Substitutions in a nanobody against an Azospirillum DUF1476 protein

The target is a DUF1476 domain-containing protein from Azospirillum: MTLFDEREQAFENQFSHDQDLMFRVRVRRDRLAGLWAAGLLGKRGAEAESYARDLVEADVGTAGPHDVMERLSRDLHERGVGLTERQMAKELSRISAEARRQVMAE

The starting nanobody, numbered sequentially, is: EVQLVESGGGLVQPGGSLRLSCVGSGRTRLIFYMGWYRQAPGQEPEFLARIGRGGSTKYADSVKGRFTISRDLAKSTVYLQMDYLKPEDTAVYYCNAEDLVFGEEAWGQGTQVTVSS

Modelled complex:
Amino acid sequence: MTLFDEREQAFENQFSHDQDLMFRVRVRRDRLAGLWAAGLLGKRGAEAESYARDLVEADVGTAGPHDVMERLSRDLHERGVGLTERQMAKELSRISAEARRQVMAE
Amino acid sequence: EVQLVESGGGLVQPGGSLRLSCVGSGRTRLIFYMGWYRQAPGQEPEFLARIGRGGSTKYADSVKGRFTISRDLAKSTVYLQMDYLKPEDTAVYYCNAEDLVFGEEAWGQGTQVTVSS
């Protein structure tokens, strides 16, 4: 392996590591948001975990994370949980920060 | 819920090469790591390599420089390119998949690799 090849490989390795971290943070955020919402929906234990898993799988299977807020809002509204859009955004911001903190501490 | 099927094992001469494949099916969207282990008769299982969803790799020192892990996310498939094979590489090779968020883990049935003249 030449010196040039070693430099190119190092750059590619860093890029892959950053993408792994971004994915881990996204999945952690979705799981935490799902568990938070599951609690408001009255779900416990295995039901809460199943709800969170379904939310994460739905988000990972789309071309972006834009469906998470809409799905959470719909589910909570259907169950009569009265959160405003501003309240939702505030909670999801807190959850996003916590997800990043947890992943970085691993 | 995740099923893994290995293929590509067989008999090869010392110094030869072999490429293993592992195809995942089922609930594969949450898989974060895919990797390879091997176990020879009477030996403990040995980690070989893993690749993260974003492409980060890790190798055991015993195979670094000879084995290369790669993946095809669209096909839910991981590969192990094995070069400069030695008789000591003779083992059953297992594919593994892991979800770091929910703790779900899957293993394949194994594929035999035999390095002999």
């Amino acid at each position: 392996m030449t010196l040039f090849d070693e430099r190119e490989q190092a750059f590619e390795n860093q890029f892959s590591h950053d993408q792994d971290l971004m994915f881990r943070v996204r999945v952690r955020r979705d799981r935490l948001a799902g568990l938070w919402a599951a609690g408001l929906l009255g779900k416990r234990g295995a039901e809460a975990e199943s709800y969170a898993r379904d939310l994460v799988e739905a988000d990972v299977g789309t071309a972006g994370p834009h469906d998470v807020m809409e799905r959470l809002s719909r589910d909570l509204h259907e169950r009569g949980v009265g959160l405003t859009e501003r309240q939702m955004a505030k909670e999801l911001s807190r959850i996003s920060a916590e997800a990043r903190r947890q992943v970085m501490a691993e | 819920e995740v099923q893994l099927v290995e293929s590509g094992g067989g008999l090869v001469q010392p110094g030869g090469s072999l490429r293993l494949s592992c195809v995942g099916s089922g609930r594969t969207r949450l898989i974060f790591y895919m990797g390879w282990y091997r176990q020879a008769p009477g030996q403990e299982p040995e980690f070989l390599a893993r690749i993260g969803r974003g492409g980060s790799t890790k190798y055991a020192d015993s195979v670094k420089g000879r084995f290369t892990i790669s993946r095809d996310l669209a096909k839910s498939t991981v590969y192990l390119q094995m070069d400069y094979l030695k008789p000591e590489d003779t083992a059953v090779y297992y594919c593994n998949a892991e979800d770091l968020v929910f703790g779900e883990e899957a293993w394949g049935q194994g594929t035999q690799v035999t390095v002999s003249s």

Nothing here has been assayed; all structures and effects on binding are model predictions.

Is the nanobody with Gly54→Gln and Phe102→Ala predicted to bind the target more strongly?

Prediction: No, it appears comparable, and the starting design remains the incumbent. Originally, the Gly54 backbone hydrogen-bonds to target Ser16 and Asp20, while Phe102 lies against target Arg31, Arg53 and Val56. The variant cannot be placed reliably, so the tie is unexplained.

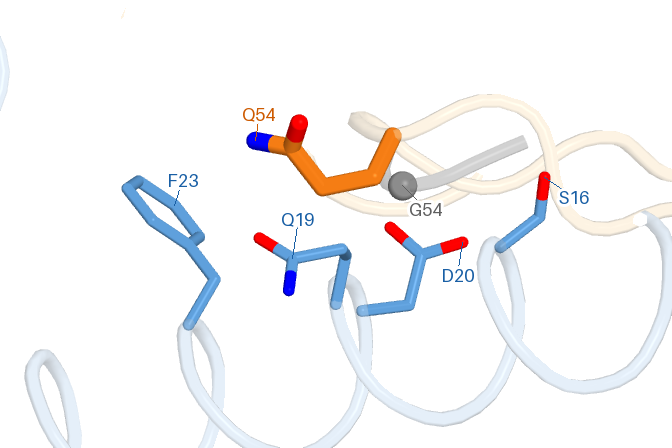
Gly54→Gln, with the old residue gray, the new orange, and target Ser16, Gln19, Asp20 and Phe23 blue. Dashes in these pictures mark polar contacts in a single prediction; the description keeps to bonds found in a majority of the models.

What happens to binding with Arg29→Ser and Leu30→Asn?

Prediction: It likely goes down. In the incumbent's CDR1, Arg29 meets target Gly61, and Leu30 covers target Val56 and Glu57. Polar asparagine may suit the valine poorly, though the new pose is uncertain.

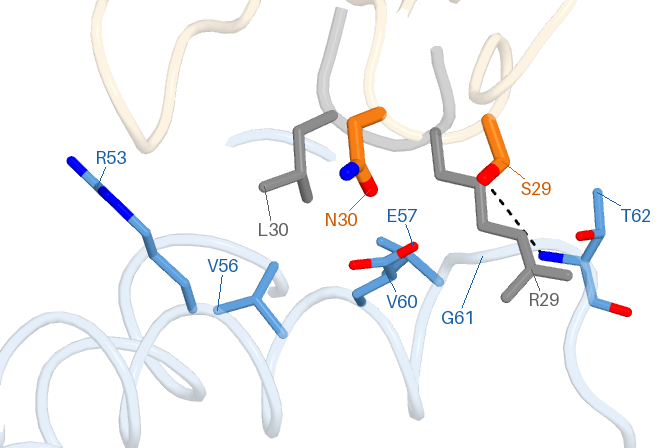
Arg29→Ser and Leu30→Asn near target Val56, Glu57 and Gly61.

After Arg29→Trp and Val101→Trp, does the nanobody bind more or less avidly?

Prediction: Less avidly, it seems. Val101 in CDR3 normally fits against target Val27 and Arg31. Bulky indoles might crowd that site or target Gly61, but no dependable pose confirms this.

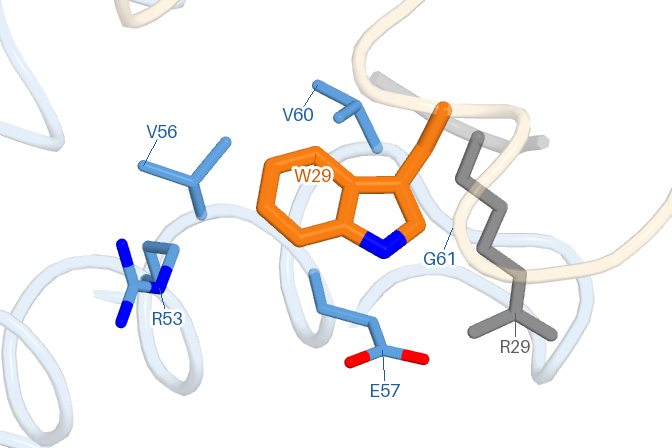
Arg29→Trp beside target Glu57, Val60 and Gly61.

Do Arg29→Lys and Gly55→Asn weaken binding?

Prediction: No, binding looks unaffected, and the incumbent stays. Lys29 only grazes target Glu57 and Val60, and Asn55 lacks glycine's backbone hydrogen bond to target Asp20. The original contacts at these positions appear dispensable.

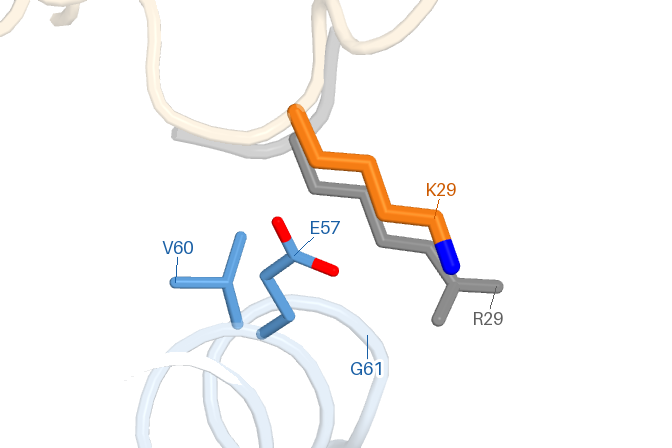
Arg29→Lys with target Glu57, Val60 and Gly61.

Which tag fits Gly52→Ile with Phe102→Tyr: better, worse or tie?

Prediction: Worse. Gly52 in CDR2 sits just within reach of target Asp20, where a branched hydrocarbon could crowd the carboxylate. The pose is unresolved, and tyrosine's added hydroxyl could also be responsible.

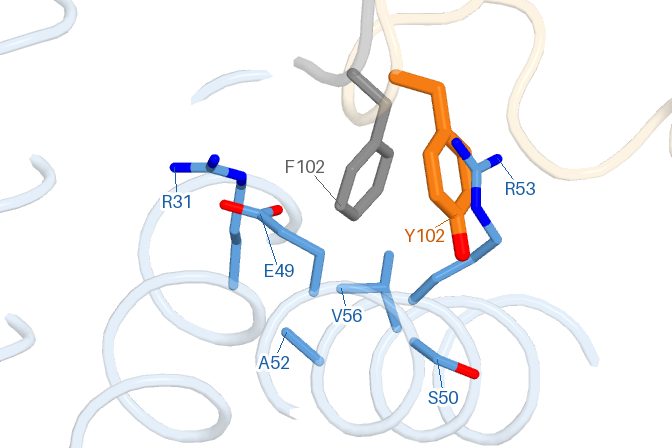
Phe102→Tyr, overlaid on the earlier pose, near target Arg31, Arg53 and Val56.

In which direction do Arg29→Ser and Gly54→Tyr push binding?

Prediction: Sharply upward, and this design becomes the incumbent. Tyr54 keeps the backbone hydrogen bonds to target Ser16 and Asp20 and adds packing against target Gln19, Asp20 and Phe23. Ser29 trades arginine's contact with target Gly61 for packing and a hydrogen bond at target Glu57. The ring plausibly covers surface that glycine leaves bare, although the substitutions arrive together and neither earns sole credit.

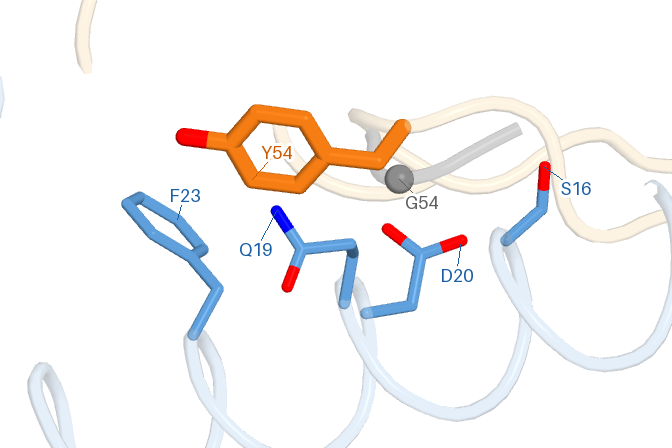
Gly54→Tyr with target Ser16, Gln19, Asp20 and Phe23.

Is the design with Lys58→Asn and Glu104→Gln expected to bind more strongly?

Prediction: No, it appears comparable and is not kept. Neither residue at binder position 58 engages the target steadily. Gln104 replaces a salt bridge to target Arg53 with a hydrogen bond, which may be compensation enough.

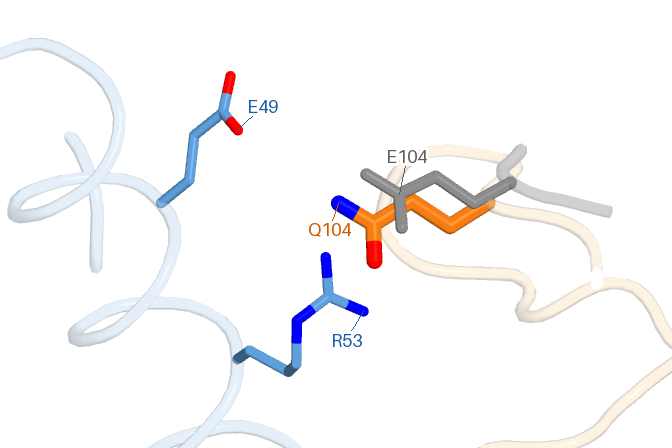
Glu104→Gln beside target Glu49 and Arg53.

What happens to binding with Gly52→Asp and Tyr54→Asp?

Prediction: It likely goes down. Tyrosine's packing and backbone hydrogen bonds vanish, and neither aspartate finds a lasting partner. Repulsion from the negatively charged target Asp20 is a reasonable inference.

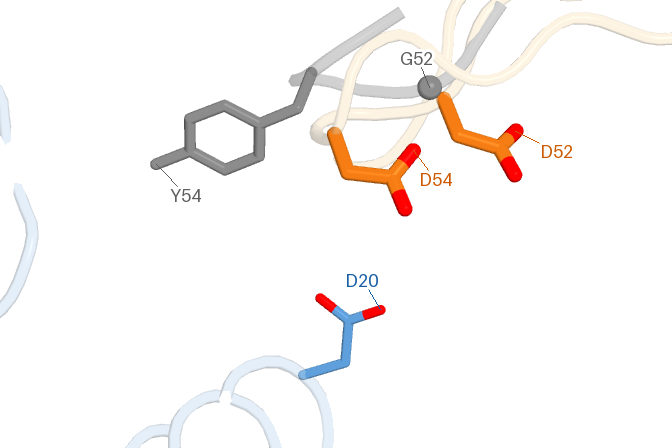
Gly52→Asp and Tyr54→Asp with target Asp20, the old binder overlaid on the new pose.

After Ser56→Gly and Phe102→Ile, does the nanobody bind more or less avidly?

Prediction: Less avidly, it seems. Gly56 retains the backbone bond to target Asp20 but loses serine's side-chain hydrogen bond and packing. Ile102 merely brushes target Arg31 and Arg53, where phenylalanine rests closely, and binder Glu104 loses its salt bridge. Either substitution could account for the decline.

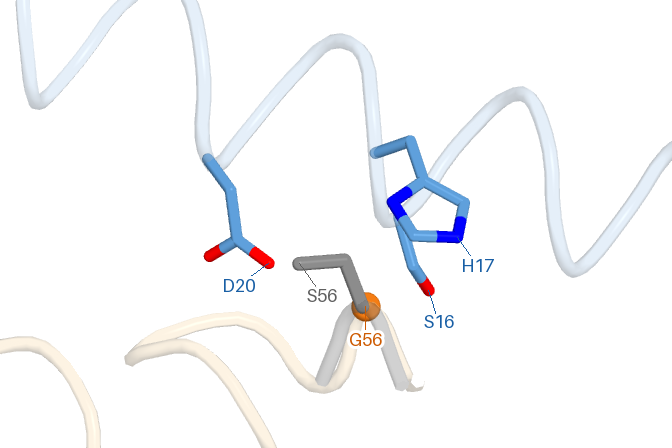
Ser56→Gly near target Ser16, His17 and Asp20.

Do Arg27→His and Leu30→Arg weaken binding?

Prediction: Yes, they do. The shorter, mostly neutral His27 loses arginine's salt bridges to target Asp54 and Glu57. Arg30 forms its own bridge to that glutamate but gives up leucine's contact with target Arg53 and Val56, apparently a poor exchange overall.

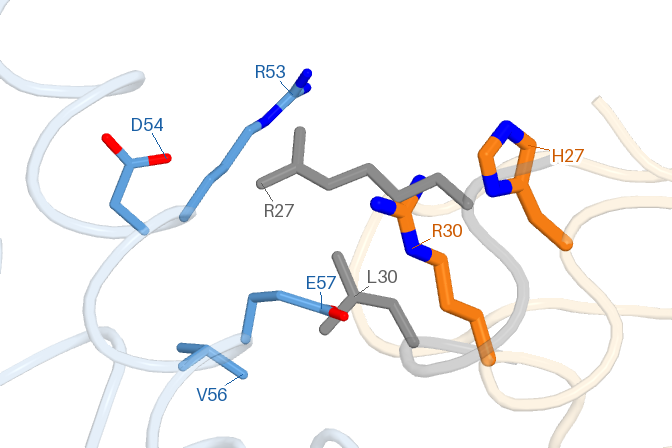
Arg27→His and Leu30→Arg with target Arg53, Asp54, Val56 and Glu57.

Is Ser29→Lys with Tyr54→Gly better, worse or a tie?

Prediction: Worse. Lys29 lacks serine's hydrogen bond to target Glu57. Gly54 preserves the backbone bonds but sheds the packing against target Gln19, Asp20 and Phe23, suggesting that those bonds alone do not explain the incumbent's advantage.

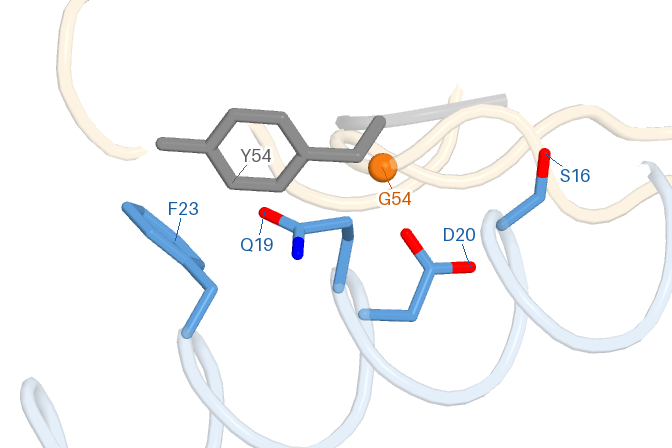
Tyr54→Gly beside target Ser16, Gln19, Asp20 and Phe23.

In which direction do Phe32→Tyr and Thr57→Met push binding?

Prediction: Downward. Tyr32 keeps the ring contacts with target Asp20, Phe23 and Arg24 and adds a hydrogen bond to that aspartate's backbone, while Met57 shifts a faint contact from target His17 to Asn13. The binder's own Arg53 loses its backbone bond to target Asp20, but these exchanges do not clearly explain the decline.

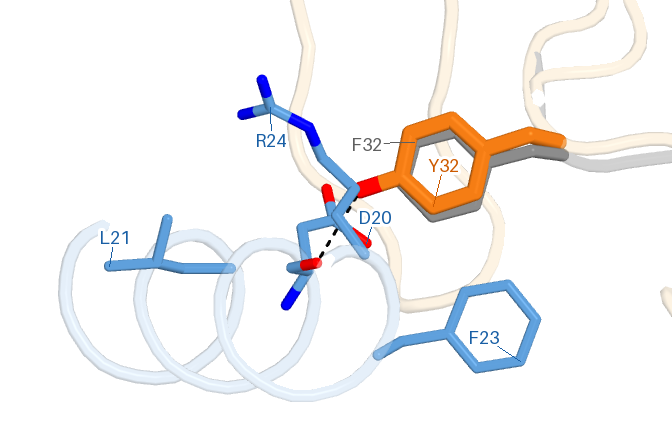
Phe32→Tyr among target Asp20, Phe23 and Arg24.

Is the design with Tyr54→Arg and Asp99→Trp predicted to bind more strongly?

Prediction: No, it appears to bind far more weakly. The substitutions remove both the tyrosine ring and the acid with which binder Asp99 pairs with target Arg53. Disrupting CDR2 and CDR3 together may explain the large drop, though no reliable pose emerges.

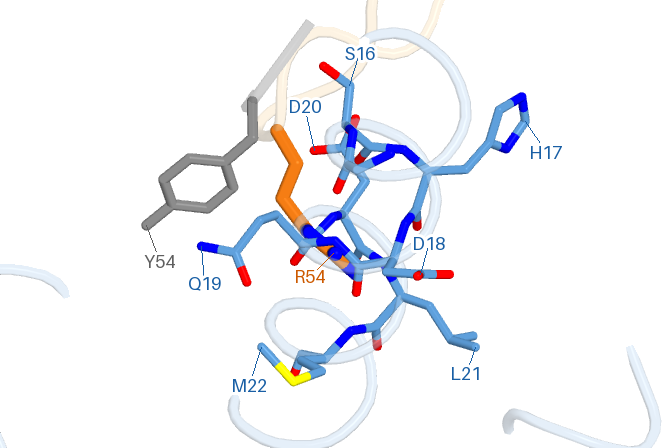
Tyr54→Arg, overlaid on the earlier pose, near target Ser16, Gln19 and Asp20.

What happens to binding with Val101→Ile and Phe102→Arg?

Prediction: It likely goes down. Ile101 contacts target Arg53 and Val56 but loses valine's backbone bond and packing at target Arg31. Arg102 replaces aromatic packing with a positive charge close to target Arg53, which probably repels it.

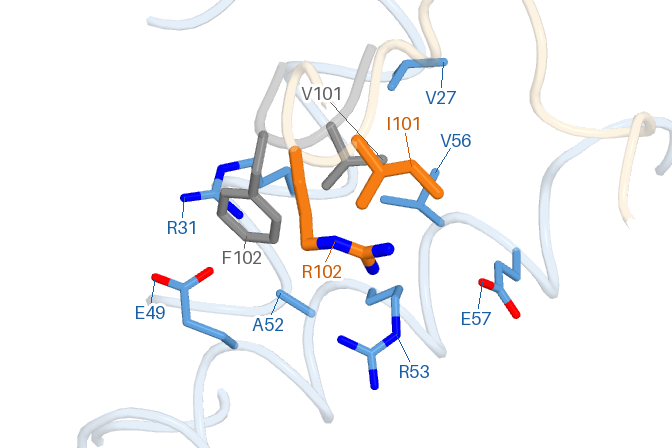
Val101→Ile and Phe102→Arg with target Arg31, Arg53 and Val56.

After Leu30→Gly and Tyr54→Gly, does the nanobody bind more or less avidly?

Prediction: Far less avidly, it seems. The pose is uncertain, but glycine has no side chain to replace leucine against target Val56 or tyrosine against target Phe23. Both patches presumably lose their cover, and the loops may also loosen.

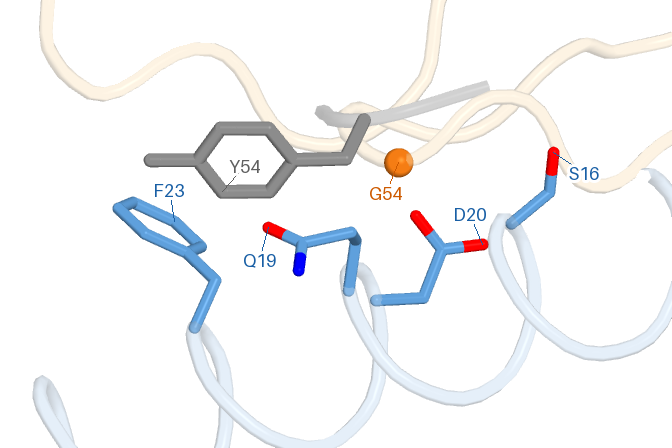
Tyr54→Gly near target Ser16, Gln19, Asp20 and Phe23.

Do Leu100→Lys and Glu104→Lys weaken binding?

Prediction: No, binding looks unaffected, and the incumbent stays. Leucine's packing against target Phe23, Arg24 and Val27 and glutamate's bridge to target Arg53 give way to glancing contacts. New packing by binder Val101 and Phe102 may compensate.

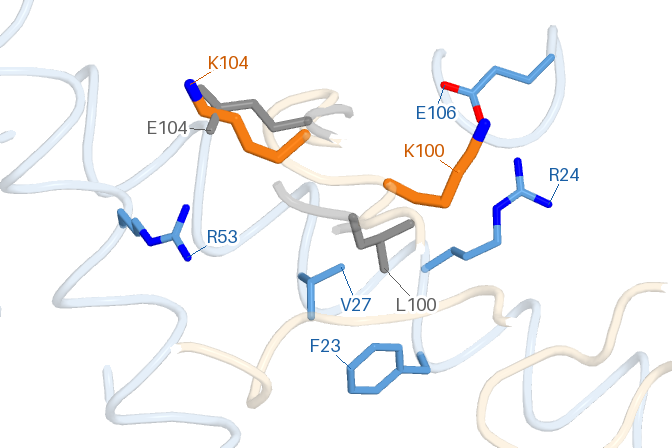
Leu100→Lys and Glu104→Lys with target Phe23, Arg24, Val27 and Arg53.

Which tag fits Tyr54→Leu with Phe102→Arg: better, worse or tie?

Prediction: Worse, by a wide margin. The binder loses two aromatic rings, one against target Gln19, Asp20 and Phe23, the other against target Arg31, Glu49 and Arg53. Leucine may cover the first patch less well, and the two target arginines may repel Arg102, but the pose is too uncertain to tell.

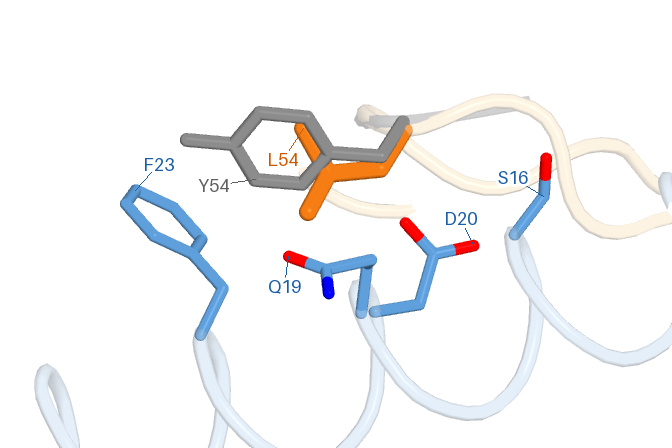
Tyr54→Leu with target Ser16, Gln19, Asp20 and Phe23.

In which direction do Phe32→Val and Leu100→Val push binding?

Prediction: Nowhere; it stays put, and neither is kept. Val32 still reaches target Phe23 and Arg24, though not Asp20, while Val100 scarcely meets the target. Binder Tyr33 now leans on target Arg24, perhaps offsetting the smaller side chains.

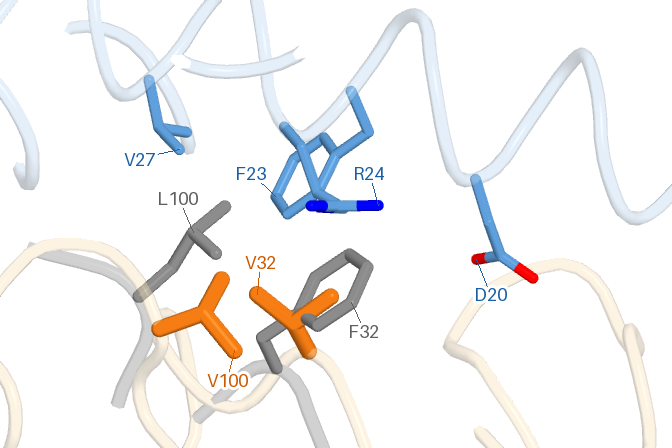
Phe32→Val and Leu100→Val near target Asp20, Phe23, Arg24 and Val27.

Is the design with Gly52→Ser and Leu100→Ile predicted to bind more strongly?

Prediction: Yes, it appears to bind far more strongly and becomes the incumbent. Ser52 hydrogen-bonds to target Asp20, which glycine only approaches. A small hydroxyl donor plausibly suits that carboxylate better than isoleucine or aspartate does. Ile100 keeps leucine's packing against target Arg24 but not Phe23 or Val27. Elsewhere, binder Leu30, Val101 and Phe102 gain contact with target Val60, Val27 and Val56 respectively, while binder Ser29 lets go of target Glu57. The gain cannot be assigned to either substitution alone.

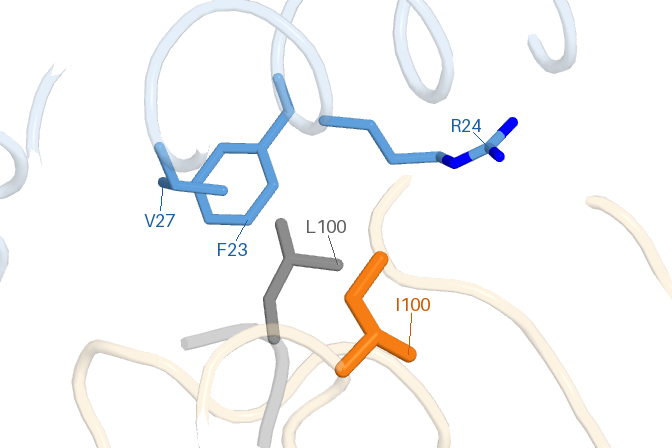
Leu100→Ile with target Phe23, Arg24 and Val27.

The best design overall carries Arg29→Ser, Gly52→Ser, Gly54→Tyr and Leu100→Ile. Its interface is modelled with confidence, and it is predicted to bind far better than the start. Its sequence is: EVQLVESGGGLVQPGGSLRLSCVGSGRTSLIFYMGWYRQAPGQEPEFLARISRYGSTKYADSVKGRFTISRDLAKSTVYLQMDYLKPEDTAVYYCNAEDIVFGEEAWGQGTQVTVSS

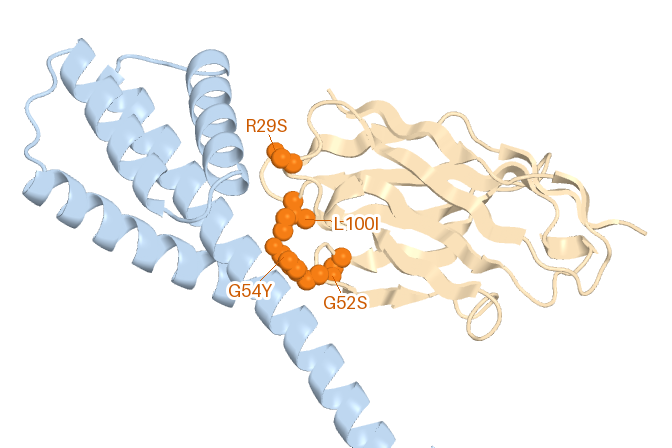
The final complex, with the target pale blue, the binder pale orange, and side chains that differ from the start as orange spheres.

The predictions favor a CDR2 that surrounds target Asp20 with hydrogen bonds, using small hydroxyl side chains at binder positions 52 and 56, and that lays an aromatic Tyr54 across target Gln19 and Phe23. In CDR1, they favor a positive Arg27 for target Asp54 and Glu57 and a hydrophobic Leu30 for target Val56 and Val60. In CDR3, they favor an acidic Asp99 opposite target Arg53, a branched Ile100 against target Arg24, a compact Val101 against target Val27 and Arg31, and Phe102 against target Arg31 and Arg53, although one design with alanine at 102 ties. Binder positions 58 and 104 look tolerant, and position 32 appears to accept valine as well as phenylalanine.

Because the substitutions all come in pairs, these preferences are inferences. With that limit, the predictions argue against acids at binder positions 52 and 54, bulk at 52 or 101, a polar residue or glycine at 30, arginine at 102, and above all giving up the tyrosine ring at 54.